# A minibinder on the acidic face of a CRM domain-containing protein

The binder covered a glutamate-rich surface of its target, a CRM domain-containing protein. One target helix supplied most of the acidic side chains, with a leucine and a valine among them, and neighboring loops and the start of another helix completed the site. The 94-residue minibinder lay against this surface with its second and third helices.

Target sequence: MPINPDRKKQFRTIGHKLNPIVTIAGNGLSEGVVAELTRALDDHELIKVKLALAEREERKLVVEELAELPGVEIIQEIGKVVLLYKPNKKANPKLSNLHRN

Starting binder: SDRAVLRALSPSQRRFLAEQLRRYARIFARLRGRSSPEIIARRYDLFLRRLRGYAREHGDRRFERLIERRRAEAARRPPRDPARPIRRFARLLE

Predicted structure:
Amino acid sequence: MPINPDRKKQFRTIGHKLNPIVTIAGNGLSEGVVAELTRALDDHELIKVKLALAEREERKLVVEELAELPGVEIIQEIGKVVLLYKPNKKANPKLSNLHRN
Amino acid sequence: SDRAVLRALSPSQRRFLAEQLRRYARIFARLRGRSSPEIIARRYDLFLRRLRGYAREHGDRRFERLIERRRAEAARRPPRDPARPIRRFARLLE
């Protein structure tokens, strides 16, 4: 179910202050990158990802790939940075970037 | 043959590739009619470059050569609907 616009705006505000914790480069969503993303999303629910890819079309393809990951929603894409959300009802409140979960 | 090259991959490699190919088929199906042929062709080449990277990472020179042949073919005759050749590719993993 898509996140409502008000919650999405809240997530963008929270996300603005986050540092990227995953970097995606020329190999895209390799097995290792997918595992890293999964762990980060399970822990934090909302994460910032850096797209270390010079070409715009390459970054756009990666964003499409990310949107295909189970349960993942693209909250924001600005330049070479993407904000990703995946809810985890069992997330540790100390790790989740969504303090009011 | 292309099938023989792909069937030589390990079961885990074949599972990973099948998952990736299904993902890409969905992506390209959504792009049909919504993006220019030039953008579709560029993204298809990028997809093939990703598969080449996978082949190189695993040291699989036969798989790498298969991907390069497909890249050359796509450069000469870019597919209008890449989801179709991607699905055909996936069937070779069966």
């Amino acid at each position: 179910m898509p996140i409502n616009p008000d919650r999405k705006k809240q997530f963008r505000t929270i996300g603005h202050k986050l540092n990227p914790i995953v970097t995606i480069a020329g190999n895209g969503l390799s097995e290792g990158v997918v595992a890293e993303l999964t762990r980060a999303l399970d822990d934090h629910e909302l994460i910032k990802v850096k797209l270390a890819l010079a070409e715009r079309e390459e970054r756009k393809l990666v964003v499409e790939e990310l949107a295909e990951l189970p349960g993942v929603e693209i909250i924001q894409e600005i330049g070479k940075v993407v904000l990703l959300y995946k809810p985890n009802k069992k997330a540790n409140p100390k790790l989740s970037n969504l303090h009011r979960n | 043959s292309d099938r023989a090259v792909l069937r030589a991959l390990s079961p885990s490699q074949r599972r990973f590739l099948a998952e990736q190919l299904r993902r890409y088929a969905r992506i390209f199906a959504r792009l049909r009619g919504r993006s220019s042929p030039e953008i579709i062709a560029r993204r298809y080449d990028l997809f093939l470059r990703r598969l080449r990277g996978y082949a190189r990472e695993h040291g699989d020179r036969r798989f790498e050569r298969l991907i390069e042949r497909r890249r050359a073919e796509a450069a000469r005759r870019p597919p209008r609907d890449p989801a179709r050749p991607i699905r055909r590719f996936a069937r070779l993993l069966e």

All structures and binding outcomes described here were computational predictions, and none was measured. Each variant was made from the best design up to that point, called the parent.

## The central positions of helices 2 and 3

The first substitution, R50→F, replaced a helix 3 arginine that formed salt bridges with target E58 and E65, hydrogen-bonded to the backbone of G26 and lay against N27 and G28. Predicted affinity fell sharply, and the parent was kept. The variant could not be placed reliably on the target. The lost polar contacts may have mattered, or the rigid ring may have been too bulky for this spot.

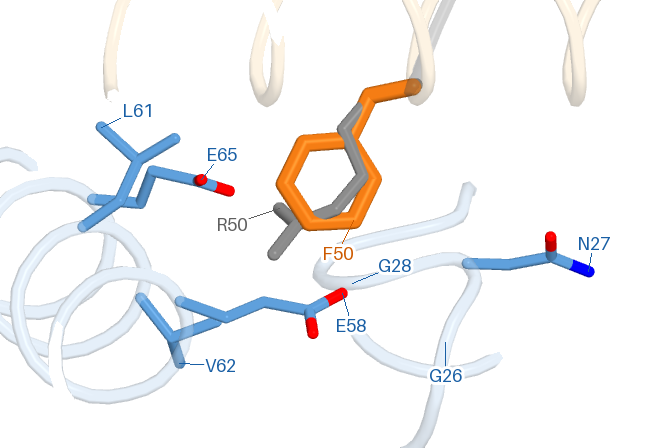
R50→F laid onto the parent's pose, with the old side chain gray, the new one orange and target residues, including G26, E58 and E65, blue. The close-ups each come from a single predicted structure, whose polar contacts are dashed; the text follows the consensus of the predictions, so the two can differ.

One turn away, L46→I changed a leucine that rested on target E57 and E58. This was computed to be favorable and was carried forward. Isoleucine kept both contacts and also reached target L61, while binder R49 gained a salt bridge to target E58. Branching closer to the backbone may have improved the fit in this particular parent.

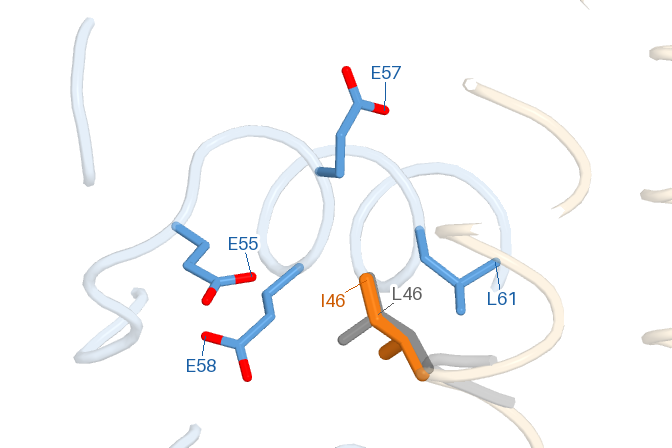
L46→I beside target E55, E57, E58 and L61.

On helix 2, Y24→K removed a tyrosine that lay against target L61 and E65 and hydrogen-bonded to the latter. The result was a large fall in predicted affinity, and tyrosine stayed. No dependable binding arrangement emerged. Although lysine complemented the surface's charge, it probably could not replace the packing of a broad ring.

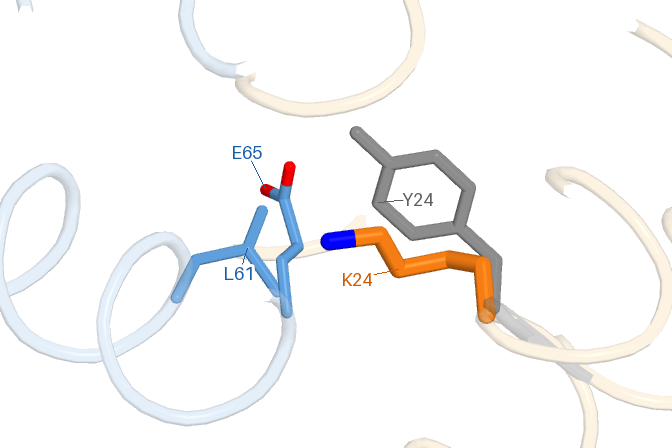
Y24→K laid onto the parent's pose, near target L61 and E65.

Farther along that helix, L31→H altered a leucine with no persistent target contact. Predicted affinity rose, and the variant became the parent. Histidine touched target E64 and hydrogen-bonded to it, while binder R23 gained contact with target E65. A hydrogen-bond donor apparently put an idle position to use.

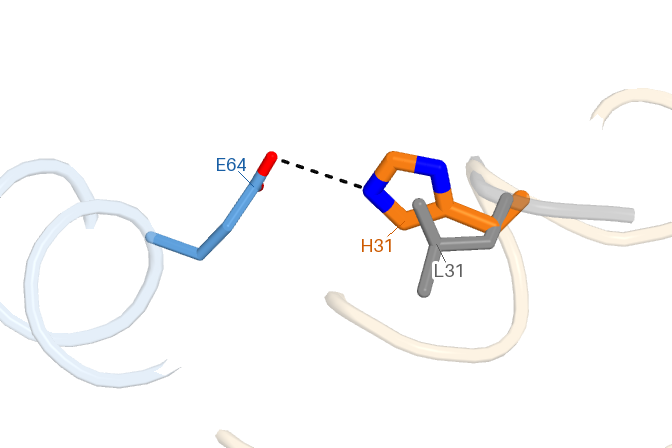
L31→H next to target E64.

## Helix 3 and the target's loops

R50→L replaced the arginine that, in this parent, touched target N27 and G28, hydrogen-bonded to the E58 backbone and paired with E65. The substitution was computed to be favorable and was retained. Leucine only grazed target G26, N27, G28, E58, L61 and V62. Elsewhere, binder Q20 and R23 gained polar bonds to target E65 and binder F16 reached target V34, though binder R42 lost its bridge to target E55. A compact nonpolar residue may have let helix 2 settle more closely.

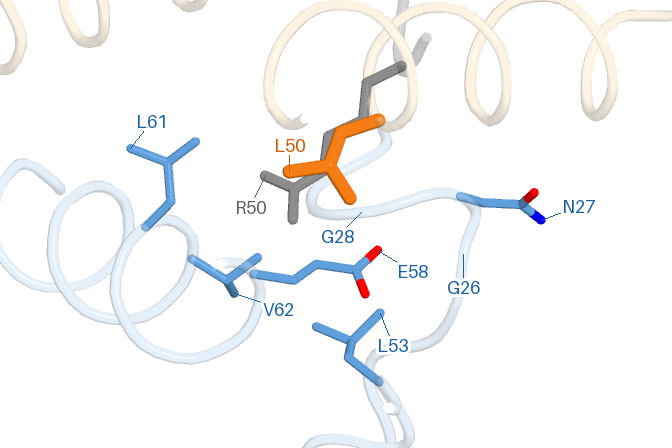
R50→L among target G26, N27, G28, E58, L61 and V62.

L50→V then shortened this lightly engaged leucine. Predicted affinity was essentially unchanged, so leucine remained. Valine brushed only target G26 and N27. Contacts gained by binder R26, R42 and R43 may have offset those lost by F16 and Q20.

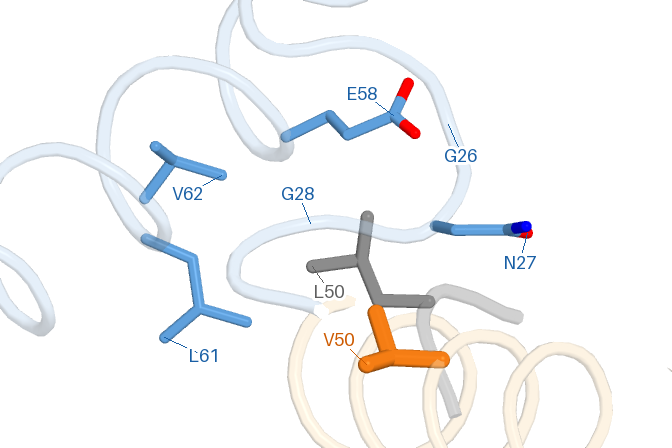
L50→V near target G26, N27, G28 and V62.

The adjacent substitution R49→N removed an arginine that now formed a salt bridge with target E55. It was computed to be about neutral and was not adopted. Asparagine found no lasting partner, suggesting that the bridge contributed little, as is common for ion pairs exposed to water.

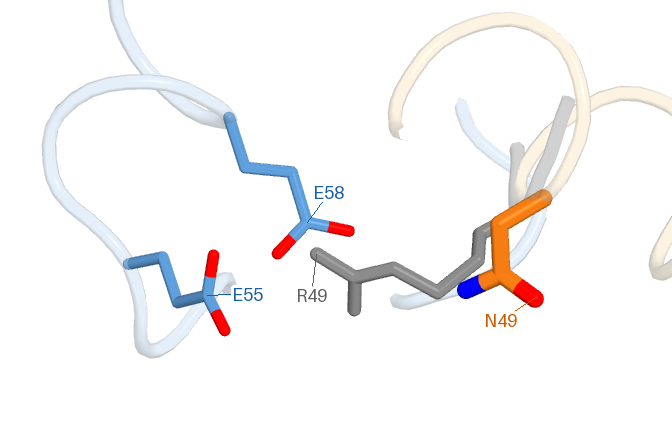
R49→N with target E55 and E58.

## Along the target's acidic helix

One variant combined H31→R and R42→K. The histidine had hydrogen-bonded to target E64, and the arginine had leaned on target E57. Together the substitutions raised predicted affinity, and both passed into the parent. Binder R31 formed a salt bridge with target E64 as binder R30 lost its own, and K42 kept the contact with target E57. The new charge pair was a plausible cause, but neither substitution was tested alone.

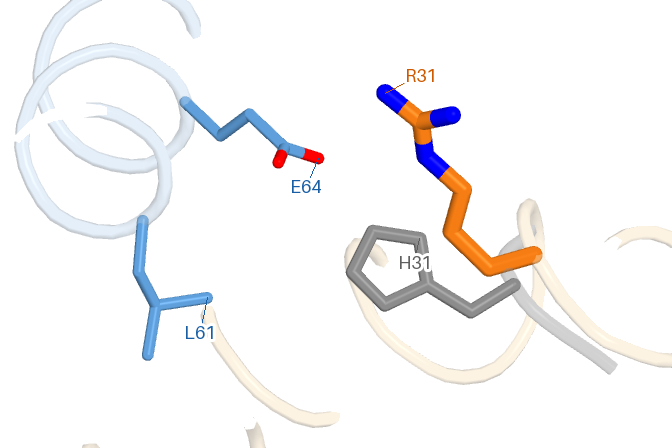
H31→R beside target L61 and E64.

Another pair was R23→K and I46→K. The arginine had touched target E65, E68 and L69, with a salt bridge to E65, while the isoleucine had sat against target E57, E58 and L61. The combination was computed to be strongly unfavorable and was discarded. It yielded no trustworthy model of the complex. Putting a charge at the packed position 46 may have been costly, although the two effects could not be separated.

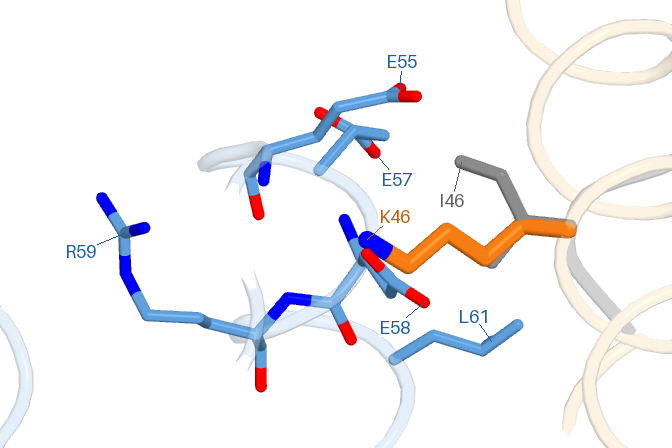
I46→K laid onto the parent's pose, near target E57, E58 and L61.

I46→D changed only that isoleucine, with its contacts to target E57, E58 and L61. Predicted affinity dropped steeply, leaving the parent in place. The binder's position was again uncertain. Aspartate probably sacrificed nonpolar packing while bringing a negative charge close to the target's glutamates.

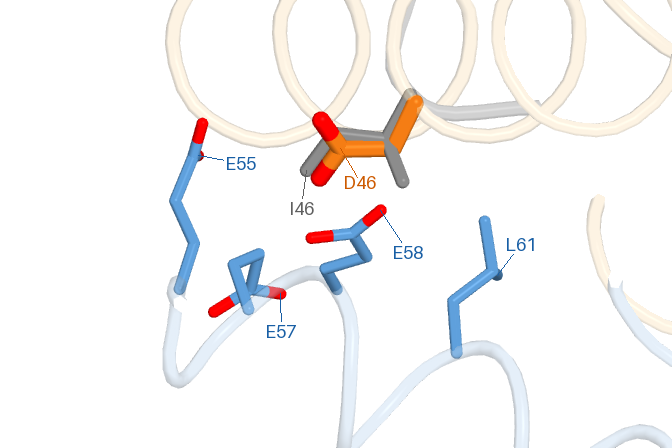
I46→D laid onto the parent's pose, near target E55, E57, E58 and L61.

## The contact face of helix 2

F16→M replaced a ring that spanned target S30, E31 and V34. This was computed to be highly unfavorable, and phenylalanine was kept. Methionine touched only target E31, and binder Y54 and H58 lost their hydrogen bonds to that glutamate. The ring seemed to brace this end of the interface in a way that a flexible chain could not.

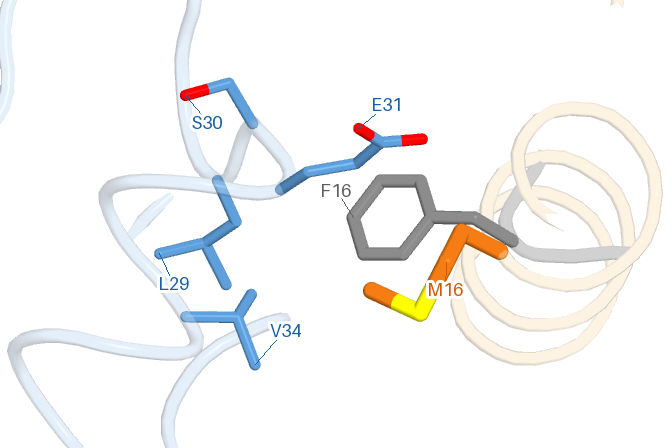
F16→M with target L29, S30, E31 and V34.

Y24→L exchanged the tyrosine that contacted target L61 and hydrogen-bonded to E65. Predicted affinity fell, and the variant was set aside. Leucine still touched both residues but could not form the hydrogen bond, and binder Q20 and R23 also lost contacts with target E65. Nonpolar packing alone appeared insufficient here.

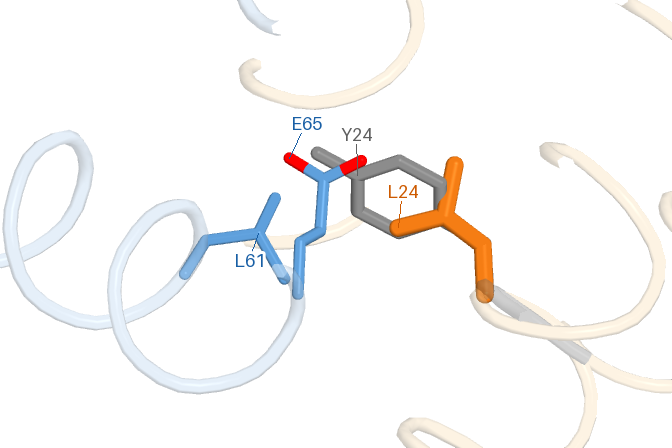
Y24→L against target L61 and E65.

R31→M took away the arginine paired with target E64. The change was computed to be unfavorable, so arginine stayed. Like the original leucine, methionine made no stable target contact, which supported the idea that this position worked through polar bonding to the glutamate.

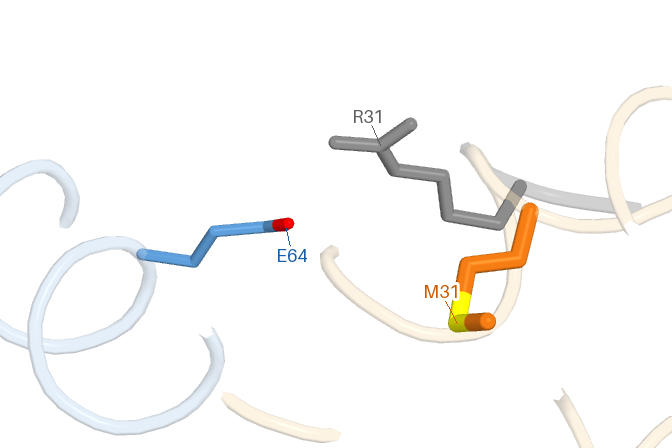
R31→M near target E64.

Y24→H put a smaller, more polar ring in place of the tyrosine lying on target L61 and E65. A steep fall in predicted affinity followed, and the parent stood. Histidine preserved the hydrogen bond to target E65 but no longer reached L61, and binder F16 and Q20 lost contacts too. Tyrosine's advantage probably lay in providing packing and a hydrogen bond at once.

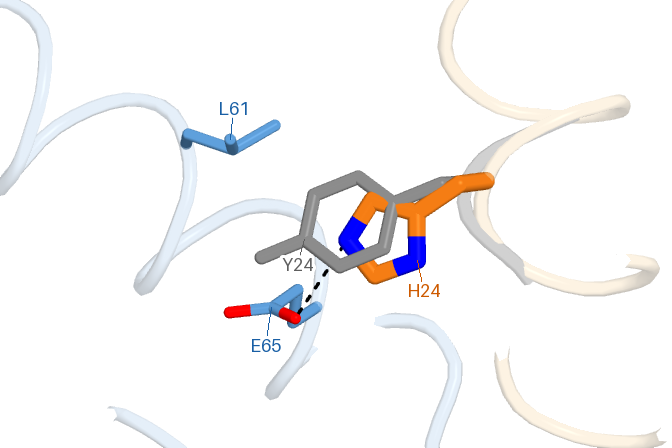
Y24→H beside target L61 and E65.

## The contact face of helix 3

R43→K swapped an arginine that bridged to target E57 and E64. Predicted affinity held roughly steady, and the parent was retained. Lysine made both salt bridges, so positive charge seemed to matter more than the group carrying it.

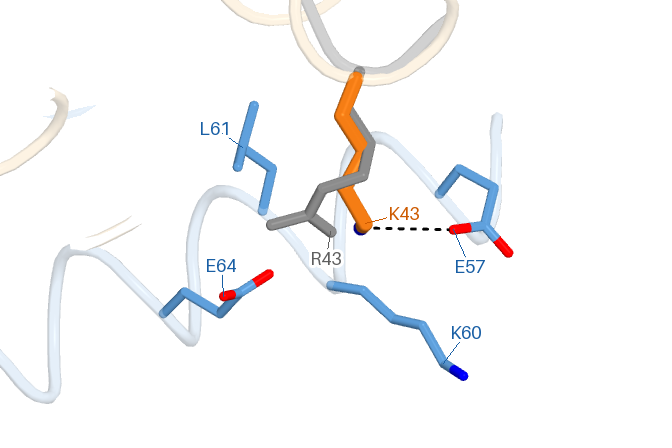
R43→K among target E57, K60, L61 and E64.

K42→D reversed the charge of a lysine resting on target E57. The computed effect was negligible, and lysine was kept. Aspartate had no regular target contact, and binder R43 lost its bridge to target E57. Neither interaction appeared essential, perhaps because both lay toward the rim of the site.

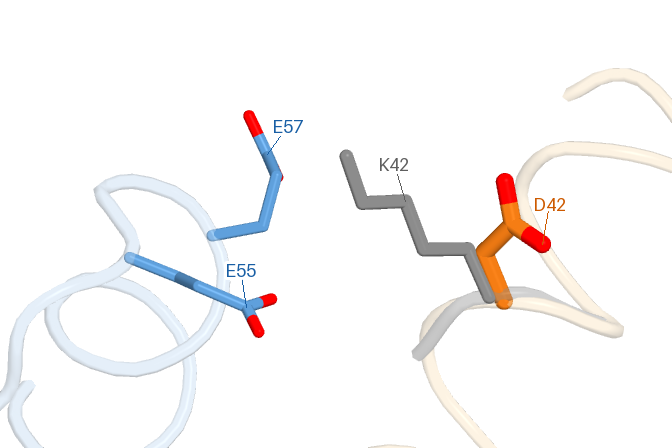
K42→D near target E55 and E57.

I46→L restored the starting residue where isoleucine touched target E57, E58 and L61. Predicted affinity barely moved, and isoleucine remained. Leucine lost the contact with target L61, but binder K42 paired with target E55 and binder L50 met target E58. These gains may have compensated, so isoleucine's earlier advantage seemed to depend on the surrounding sequence.

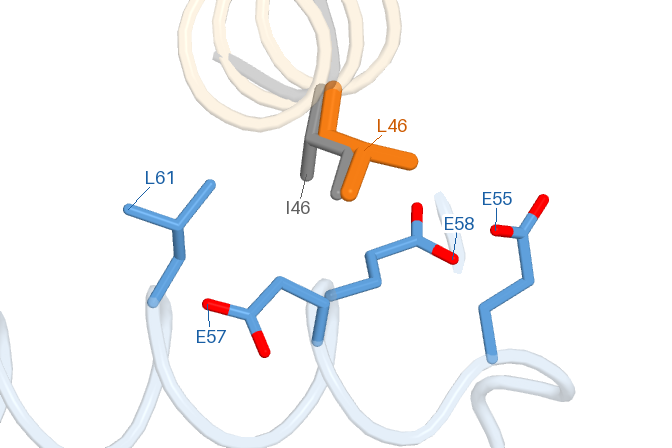
I46→L with target E55, E57, E58 and L61.

L50→G removed a side chain that, in this parent, lay against target V62. It was computed to be very unfavorable and was not kept. No reliable complex was obtained. Glycine probably left a gap at the interface, and its flexibility may also have destabilized helix 3.

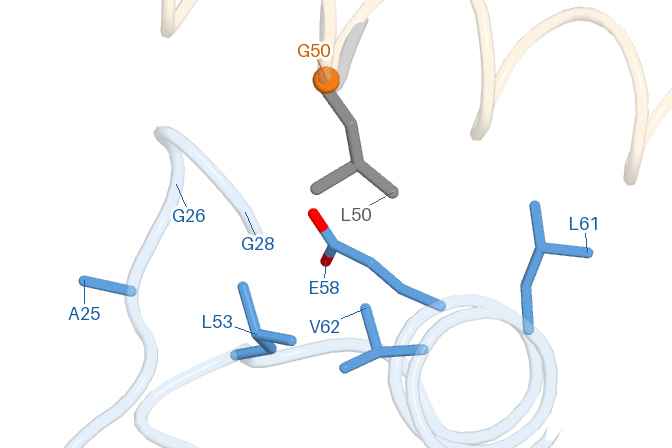
L50→G laid onto the parent's pose, near target G26, L53, E58, L61 and V62.

## The interface as a whole

The best design was the parent formed by H31→R and R42→K. Relative to the start it carried L31→R, R42→K, L46→I and R50→L. Its predicted affinity was far higher, and its interface was modelled with confidence.

Final binder: SDRAVLRALSPSQRRFLAEQLRRYARIFARRRGRSSPEIIAKRYDIFLRLLRGYAREHGDRRFERLIERRRAEAARRPPRDPARPIRRFARLLE

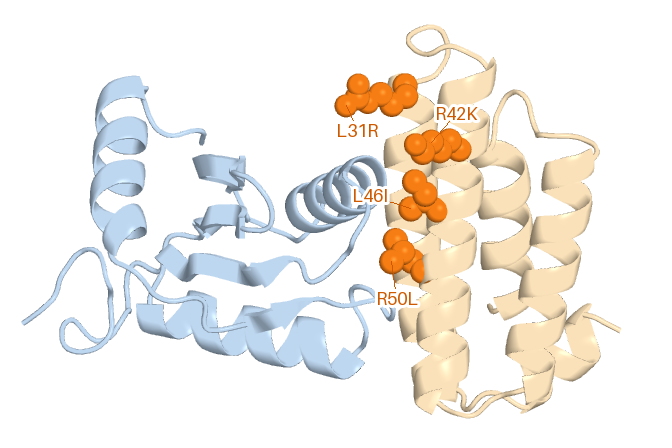
The final complex, with the target pale blue, the binder pale orange and side chains that differ from the start as orange spheres.

The predictions favored a binder with well-fitted aromatic and aliphatic residues bordered by positive charges. On helix 2, they preferred phenylalanine at 16 against target S30, E31 and V34, tyrosine at 24 to cover target L61 and bond with E65, and a donor such as arginine at 31 for target E64. On helix 3, they favored isoleucine or leucine at 46 and leucine or valine at 50. Binder positions 42 and 49 tolerated the changes tried, and 43 accepted either arginine or lysine.

The predictions argued against methionine at binder position 16, a nonpolar residue at 31, every tested replacement for Y24, aspartate and possibly lysine at 46, and phenylalanine or glycine at 50. Even on this acidic target, positive charge was not preferred everywhere: at binder position 50, a modest aliphatic side chain was computed to serve better than a salt-bridging arginine.